Side-chain changes in a minibinder against a Parvimonas PqqD family protein

The target was a PqqD family protein from Parvimonas, possibly a single domain of it, and the binder was a 65-residue minibinder.

Target sequence: MNDIAFIKPQSFLSWQILEDRVIIKNEKDQSYFEFKDTGFEIIRMILCEEVNIRLIVDRISKIYNVDFNVLLSDVEEFLSNLIKDKLVYI

Starting design: MKKYRFKDFKSLSEEEKELFAILQKLQDILKELKEQGGSNSEEYKEIKKEYEELKKEFKKLLEKN

The predicted pose of the binder on its target:
Amino acid sequence: MNDIAFIKPQSFLSWQILEDRVIIKNEKDQSYFEFKDTGFEIIRMILCEEVNIRLIVDRISKIYNVDFNVLLSDVEEFLSNLIKDKLVYI
Amino acid sequence: MKKYRFKDFKSLSEEEKELFAILQKLQDILKELKEQGGSNSEEYKEIKKEYEELKKEFKKLLEKN
Repeated sequence: MNDIAFIKPQSFLSWQILEDRVIIKNEKDQSYFEFKDTGFEIIRMILCEEVNIRLIVDRISKIYNVDFNVLLSDVEEFLSNLIKDKLVYI
Repeated sequence: MKKYRFKDFKSLSEEEKELFAILQKLQDILKELKEQGGSNSEEYKEIKKEYEELKKEFKKLLEKN
């Protein structure tokens, strides 16, 4: 059930999607974040689409040859850090 | 996994901040143009080309620092 909840960007973010990275600005405190590699792919999905953790893991698994349980764990940790940093909410 | 990276804003130069702001303005213009006449208008295409070129310059600048 909770693994189907949508992950949403906070309303106070601005961003630029480049060829290989995303730069996010927090308009409340004027801080910036840079995401590359796997973080880039995950952040791009969250910013451009309505995605849940299942869809994220499914799409990333097609990009990387990684054990499913390892990938799920890594994505959960990454998302927890985004929530902790006030970039996304569920 | 080392694939995730975060970079606080304090690592962006004033030049990088200025370019981000310009890109944001172009992005807003493109959104408005798309809502008015879609992505096939000549004005949309011209601004889109400028936006995409400027994103490449932003990436180059980020790589330099």

The site centred on the target's strands at S14 to I17, I23 to K25 and S31 to F35, with the loop from L18 to R21 alongside. The binder laid two helices against this surface, while its N-terminal loop reached toward the target's helical D74 and F78. All structures and binding outcomes below were computational predictions, presumably reasonable but not measured. Each variant made one change to the binder and was compared with the best design so far, initially the starting design.

L62I changed a leucine in the second helix that rested on the target's I23. The model suggested that it left affinity where it was. Isoleucine kept the contact, probably because it offered a similar amount of nonpolar surface. The change was not kept.

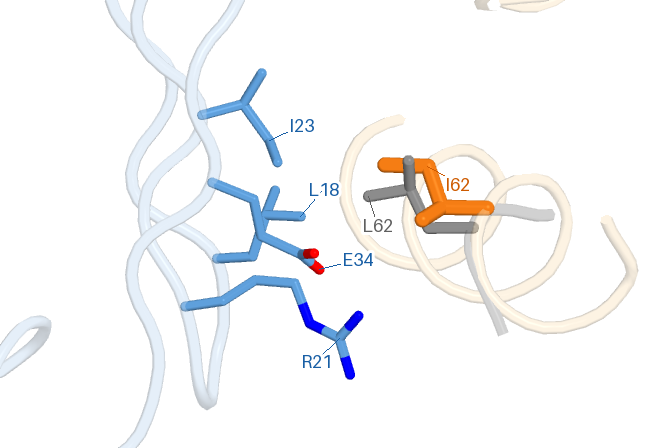
L62I near target L18, R21, I23 and E34, with the old side chain gray, the new one orange and target residues blue. Each close-up shows one of several predicted models, with close polar atoms joined by dashes; the text counts only contacts that most of the models share.

F20K replaced a phenylalanine in the first helix that lay against the target's S14, W15, Q16, I23, K25 and Y32. Under this change, predicted binding was far worse. The binder took a different pose, with the lysine hydrogen-bonded to the backbone of target S61 and Y64. A flexible, charged chain was presumably a poor substitute for a ring covering so broad a patch. F20 stayed.

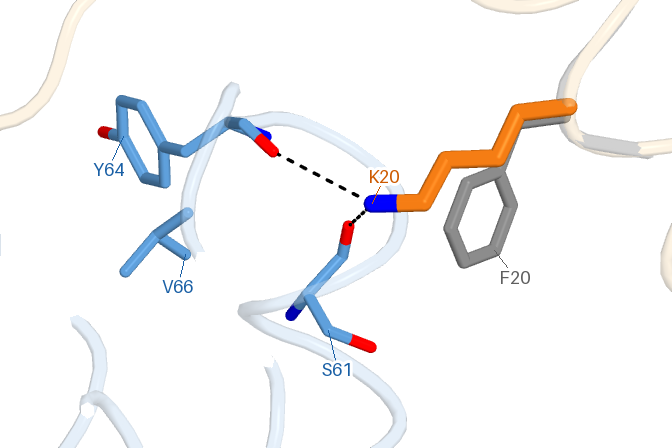
F20K with target S61, Y64 and V66, the old binder laid onto the new pose.

Q27T shortened a first-helix glutamine that hydrogen-bonded to the target's Q16. With it introduced, the computed verdict for binding was essentially no change. Threonine's hydroxyl apparently sufficed, since the bond to Q16 survived. The variant was set aside.

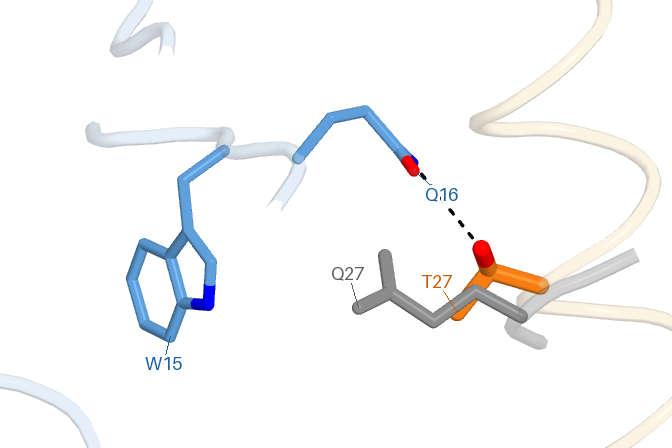
Q27T beside target W15 and Q16.

K3E reversed the charge of an N-terminal loop residue with no lasting target contact. The model put affinity about level with before. The glutamate only grazed the target's T38, so charge here seemed to matter little. K3 was retained.

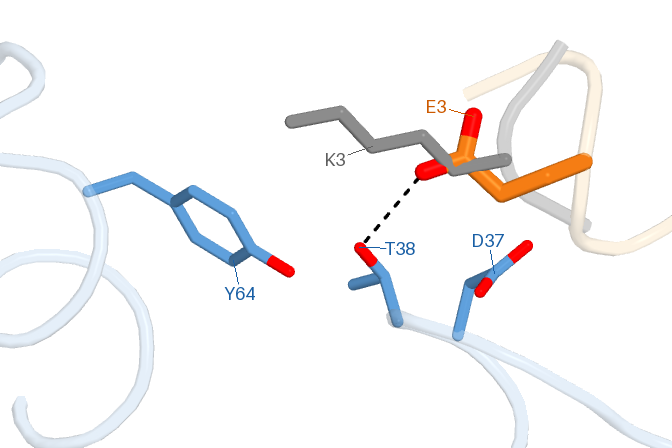
K3E near target D37, T38 and Y64.

Q27I put a nonpolar side chain in place of the glutamine bonded to target Q16. Predicted binding was largely unaffected. Isoleucine could not make the hydrogen bond and only brushed Q16, while the binder's Y4 and F6 picked up contacts with target L71 and D74. The bond looked dispensable, but the change was not adopted.

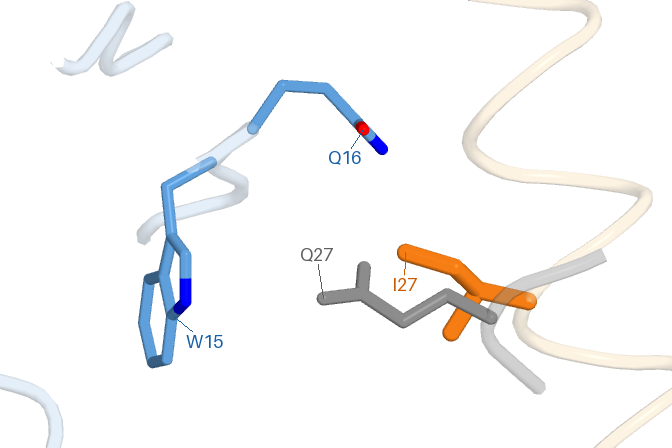
Q27I beside target W15 and Q16.

F20H put a smaller, more polar ring in place of the phenylalanine on the target patch between S14 and Y32. The computed verdict was impaired binding. Histidine still reached the target's K25 and Y32 but lost S14, W15, Q16 and I23. Being aromatic was apparently not enough without size and hydrophobic surface, and phenylalanine remained.

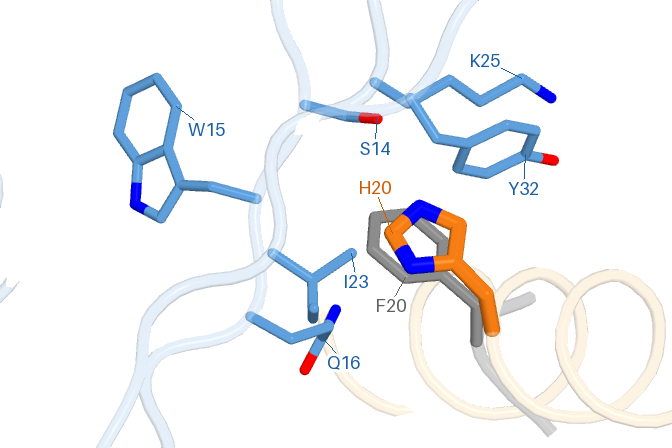
F20H among target S14, W15, Q16, I23, K25 and Y32.

L23Y enlarged a first-helix leucine that leaned on the target's Q16. The model suggested much lower affinity. It could not place the binder reliably, so there were no new contacts to interpret, though the rigid ring may have been too bulky for the space. The variant was dropped.

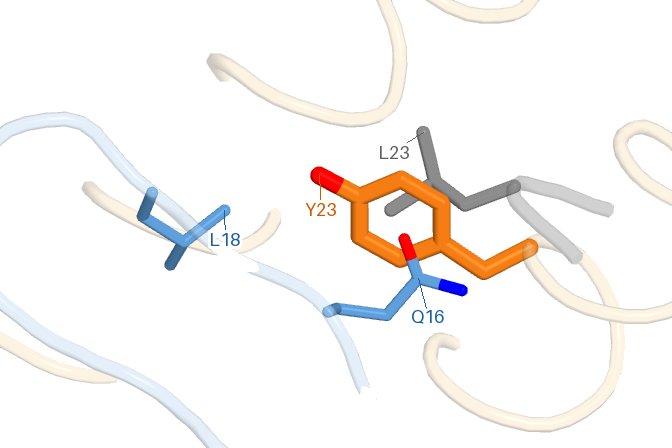
L23Y with target Q16 and L18.

L62H placed a polar ring where leucine touched the target's I23. Under this change, binding was expected to be worse. Histidine kept I23 and added a hydrogen bond to target E34, but the binder's Q24 lost its bond to target Q16. The new bond possibly failed to repay the cost of setting a polar group against a nonpolar one. L62 stayed.

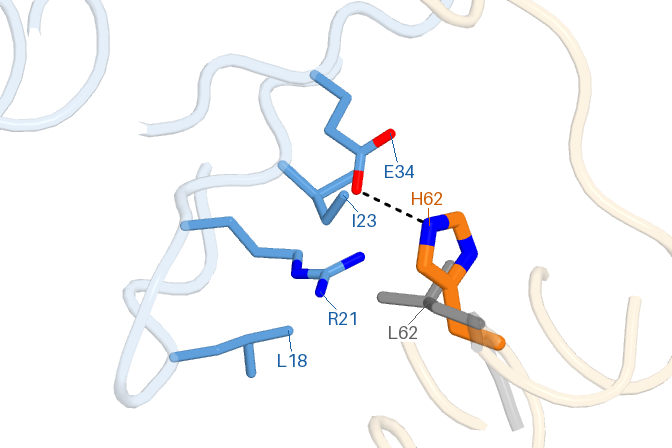
L62H near target L18, R21, I23 and E34.

L23M exchanged the leucine against target Q16 for methionine. The modelled verdict was no real change in binding. Methionine held the contact, plausibly because it was nonpolar and flexible enough to fit. Elsewhere, the N-terminal loop gained contacts and the binder's K55 lost its hydrogen bond to the backbone of target I17. The change was not carried forward.

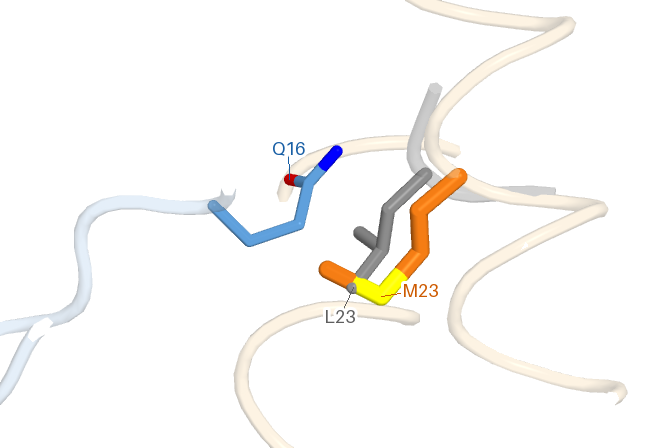
L23M beside target Q16.

K55F replaced that second-helix lysine, which both bonded to the backbone of target I17 and lay along target L18. The model indicated lower affinity than before. Phenylalanine kept L18 but could not donate the bond, and the binder's F58 lost its own contact with L18. Since L23M had shed the same bond harmlessly, disturbed packing may have contributed. K55 was retained.

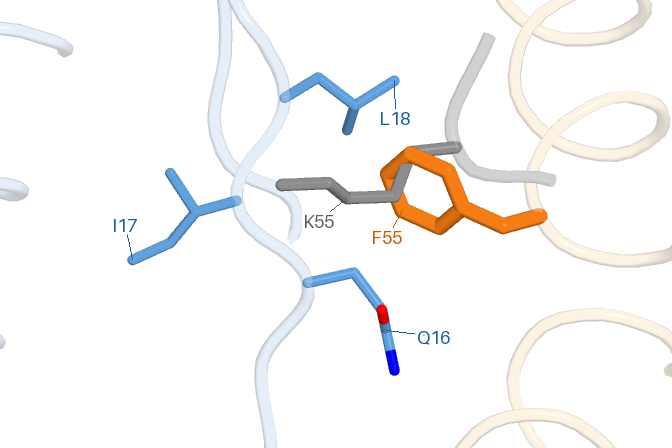
K55F near target Q16, I17 and L18.

L23K brought a charge to the leucine's place against target Q16. Predicted binding was worse. The lysine touched Q16 and hydrogen-bonded to it, but the binder's K55 lost its bond to target I17, and its E63 lost a salt bridge to target R21. Taken with tyrosine and methionine, this suggested a preference for a medium-sized nonpolar residue. Leucine remained.

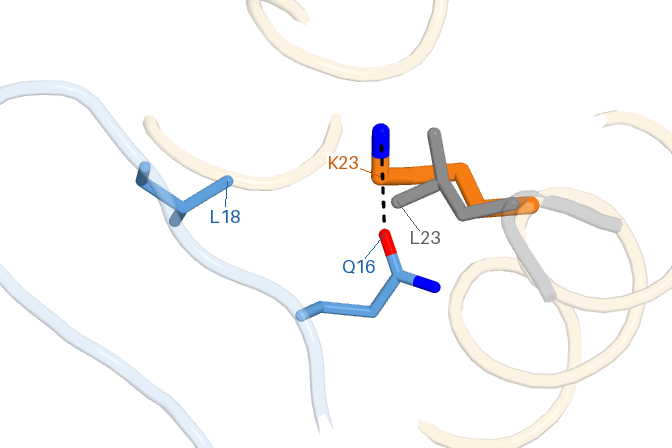
L23K with target Q16 and L18.

K17F replaced a first-helix lysine that lay against the target's Y32. The computed verdict for binding was impairment. Phenylalanine also touched Y32, and the binder's K2 and K3 gained polar contacts, so the contacts did not explain the decline. The variant was discarded.

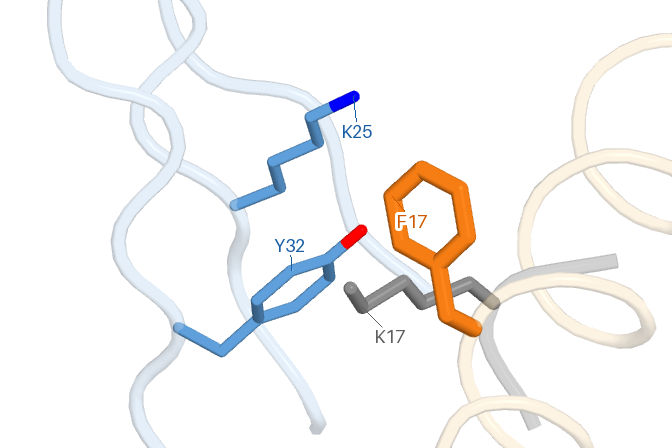
K17F near target K25 and Y32.

E63A trimmed a second-helix glutamate that formed a salt bridge with the target's R21 while sitting near the like charge of target D20. The model left affinity about where it was. Alanine made no persistent contact, and the binder's K59 lost its salt bridge to D20. Relief of repulsion may have offset the losses, or these charge pairs may have been worth little. E63 stayed.

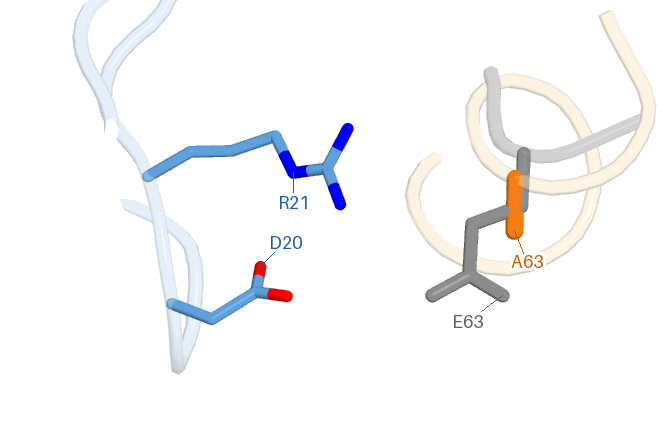
E63A beside target D20 and R21.

L62Y put a large aromatic in place of the leucine on target I23. Under this change, modelled binding was worse. Like histidine, tyrosine touched I23 and hydrogen-bonded to target E34, and this time the binder's F58 lost contact with I23. Polar rings seemed to fit here less well than compact aliphatic chains, and leucine was kept.

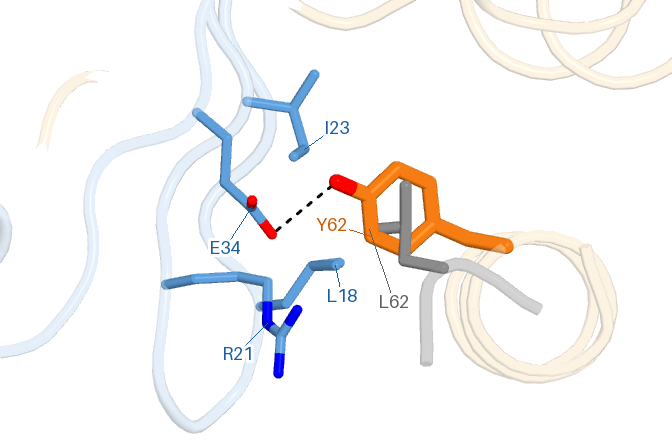
L62Y near target L18, R21, I23 and E34.

L12D turned a loop leucine touching the target's Y32 into a short acidic residue. The predicted verdict was no appreciable change. Aspartate had no stable contact with the target, which implied that leucine's had contributed little. The change was not adopted.

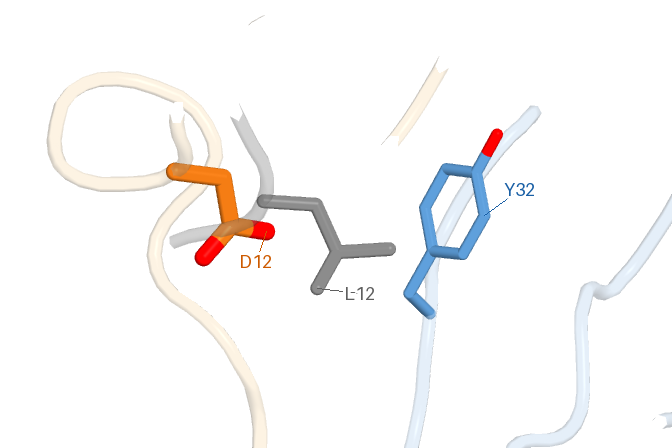
L12D near target Y32.

F6N replaced a loop phenylalanine that nestled against the target's F35 and F78. The model suggested higher affinity than before. Asparagine gave up both contacts and only skimmed target D85. In the first helix, the binder's Q24 traded target Q16 for hydrogen bonds to S14 and E27, and the binder's Q27 bonded to the backbone of target W15. Releasing the loop from its aromatic anchor may have let the binder settle better on the strands. This variant became the best design so far.

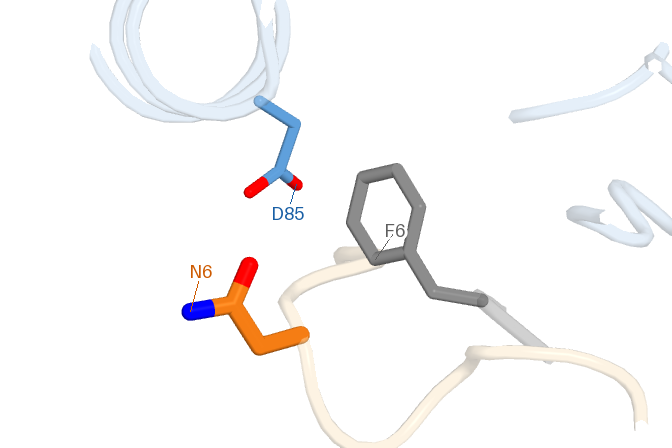
F6N with target D85, the old binder laid onto the new pose.

F20W, made on top of F6N, enlarged the ring lying on the target's S14, W15, Q16, I23, K25 and Y32. Predicted binding was about the same. Tryptophan covered the same residues, consistent with a need for a large hydrophobic ring. The extra bulk brought no evident benefit, and the binder's K17 lost contact with target Y32. Phenylalanine stayed.

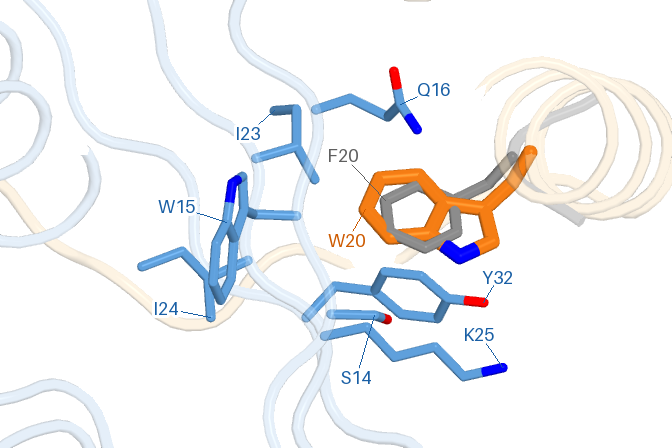
F20W among target S14, W15, Q16, I23, I24, K25 and Y32.

L12M, also on the F6N background, swapped the loop leucine on target Y32 for methionine. The computed verdict for binding was improvement. Methionine kept that contact, and the binder's D8 gained a backbone-to-backbone hydrogen bond with target E34. Because aspartate had lost the Y32 contact without cost on the earlier background, the gain perhaps came from how the loop lay along the target's strand. F6N/L12M became the best design so far.

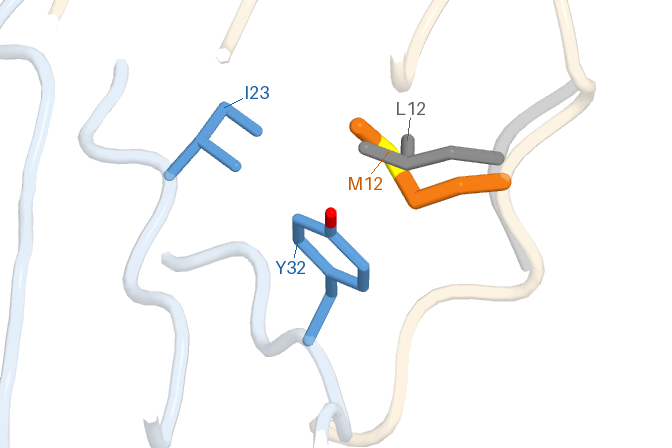
L12M near target I23 and Y32.

Y4D replaced a loop tyrosine that by then rested on the target's F78. The model suggested that affinity stayed roughly where it was. Aspartate held no lasting contact, and the binder's F9 lost target S31. The aromatic contact with F78 therefore seemed optional. The change was not kept.

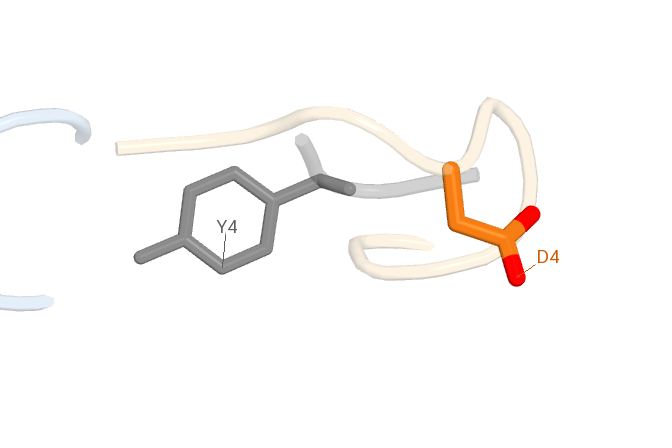
Y4D, the old binder laid onto the new pose, with no target residue close enough to draw.

The best design overall was F6N/L12M, predicted to bind better than the starting design and modelled with a confident interface.

Final design: MKKYRNKDFKSMSEEEKELFAILQKLQDILKELKEQGGSNSEEYKEIKKEYEELKKEFKKLLEKN

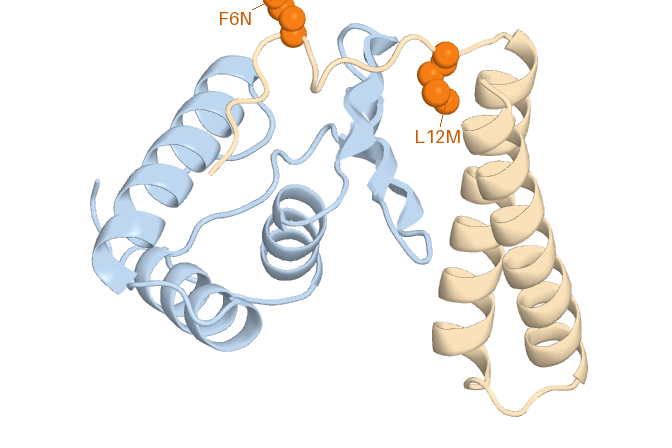
The final complex, with the target pale blue, the binder pale orange and the side chains that differ from the start as orange spheres.

For this target, the predictions favored a large hydrophobic ring, phenylalanine or tryptophan, at binder position 20 to cover the strand surface around target Q16, I23 and Y32. They favored leucine or methionine at binder 23 against target Q16, and leucine or isoleucine at binder 62 against target I23. Lysine did better than phenylalanine at binder 17 and 55. In the N-terminal loop, they favored asparagine over phenylalanine at 6 and methionine at 12, in a design where the backbone of binder D8 and K10 paired with target E34 and Y32. Binder positions 3, 4, 27 and 63 tolerated the changes tried.

The changes to avoid, by the same predictions, were lysine or histidine at binder 20, tyrosine or lysine at 23, and polar rings at 62. At 23 and 62, a new side-chain hydrogen bond did not make up for replacing a nonpolar residue that already fitted.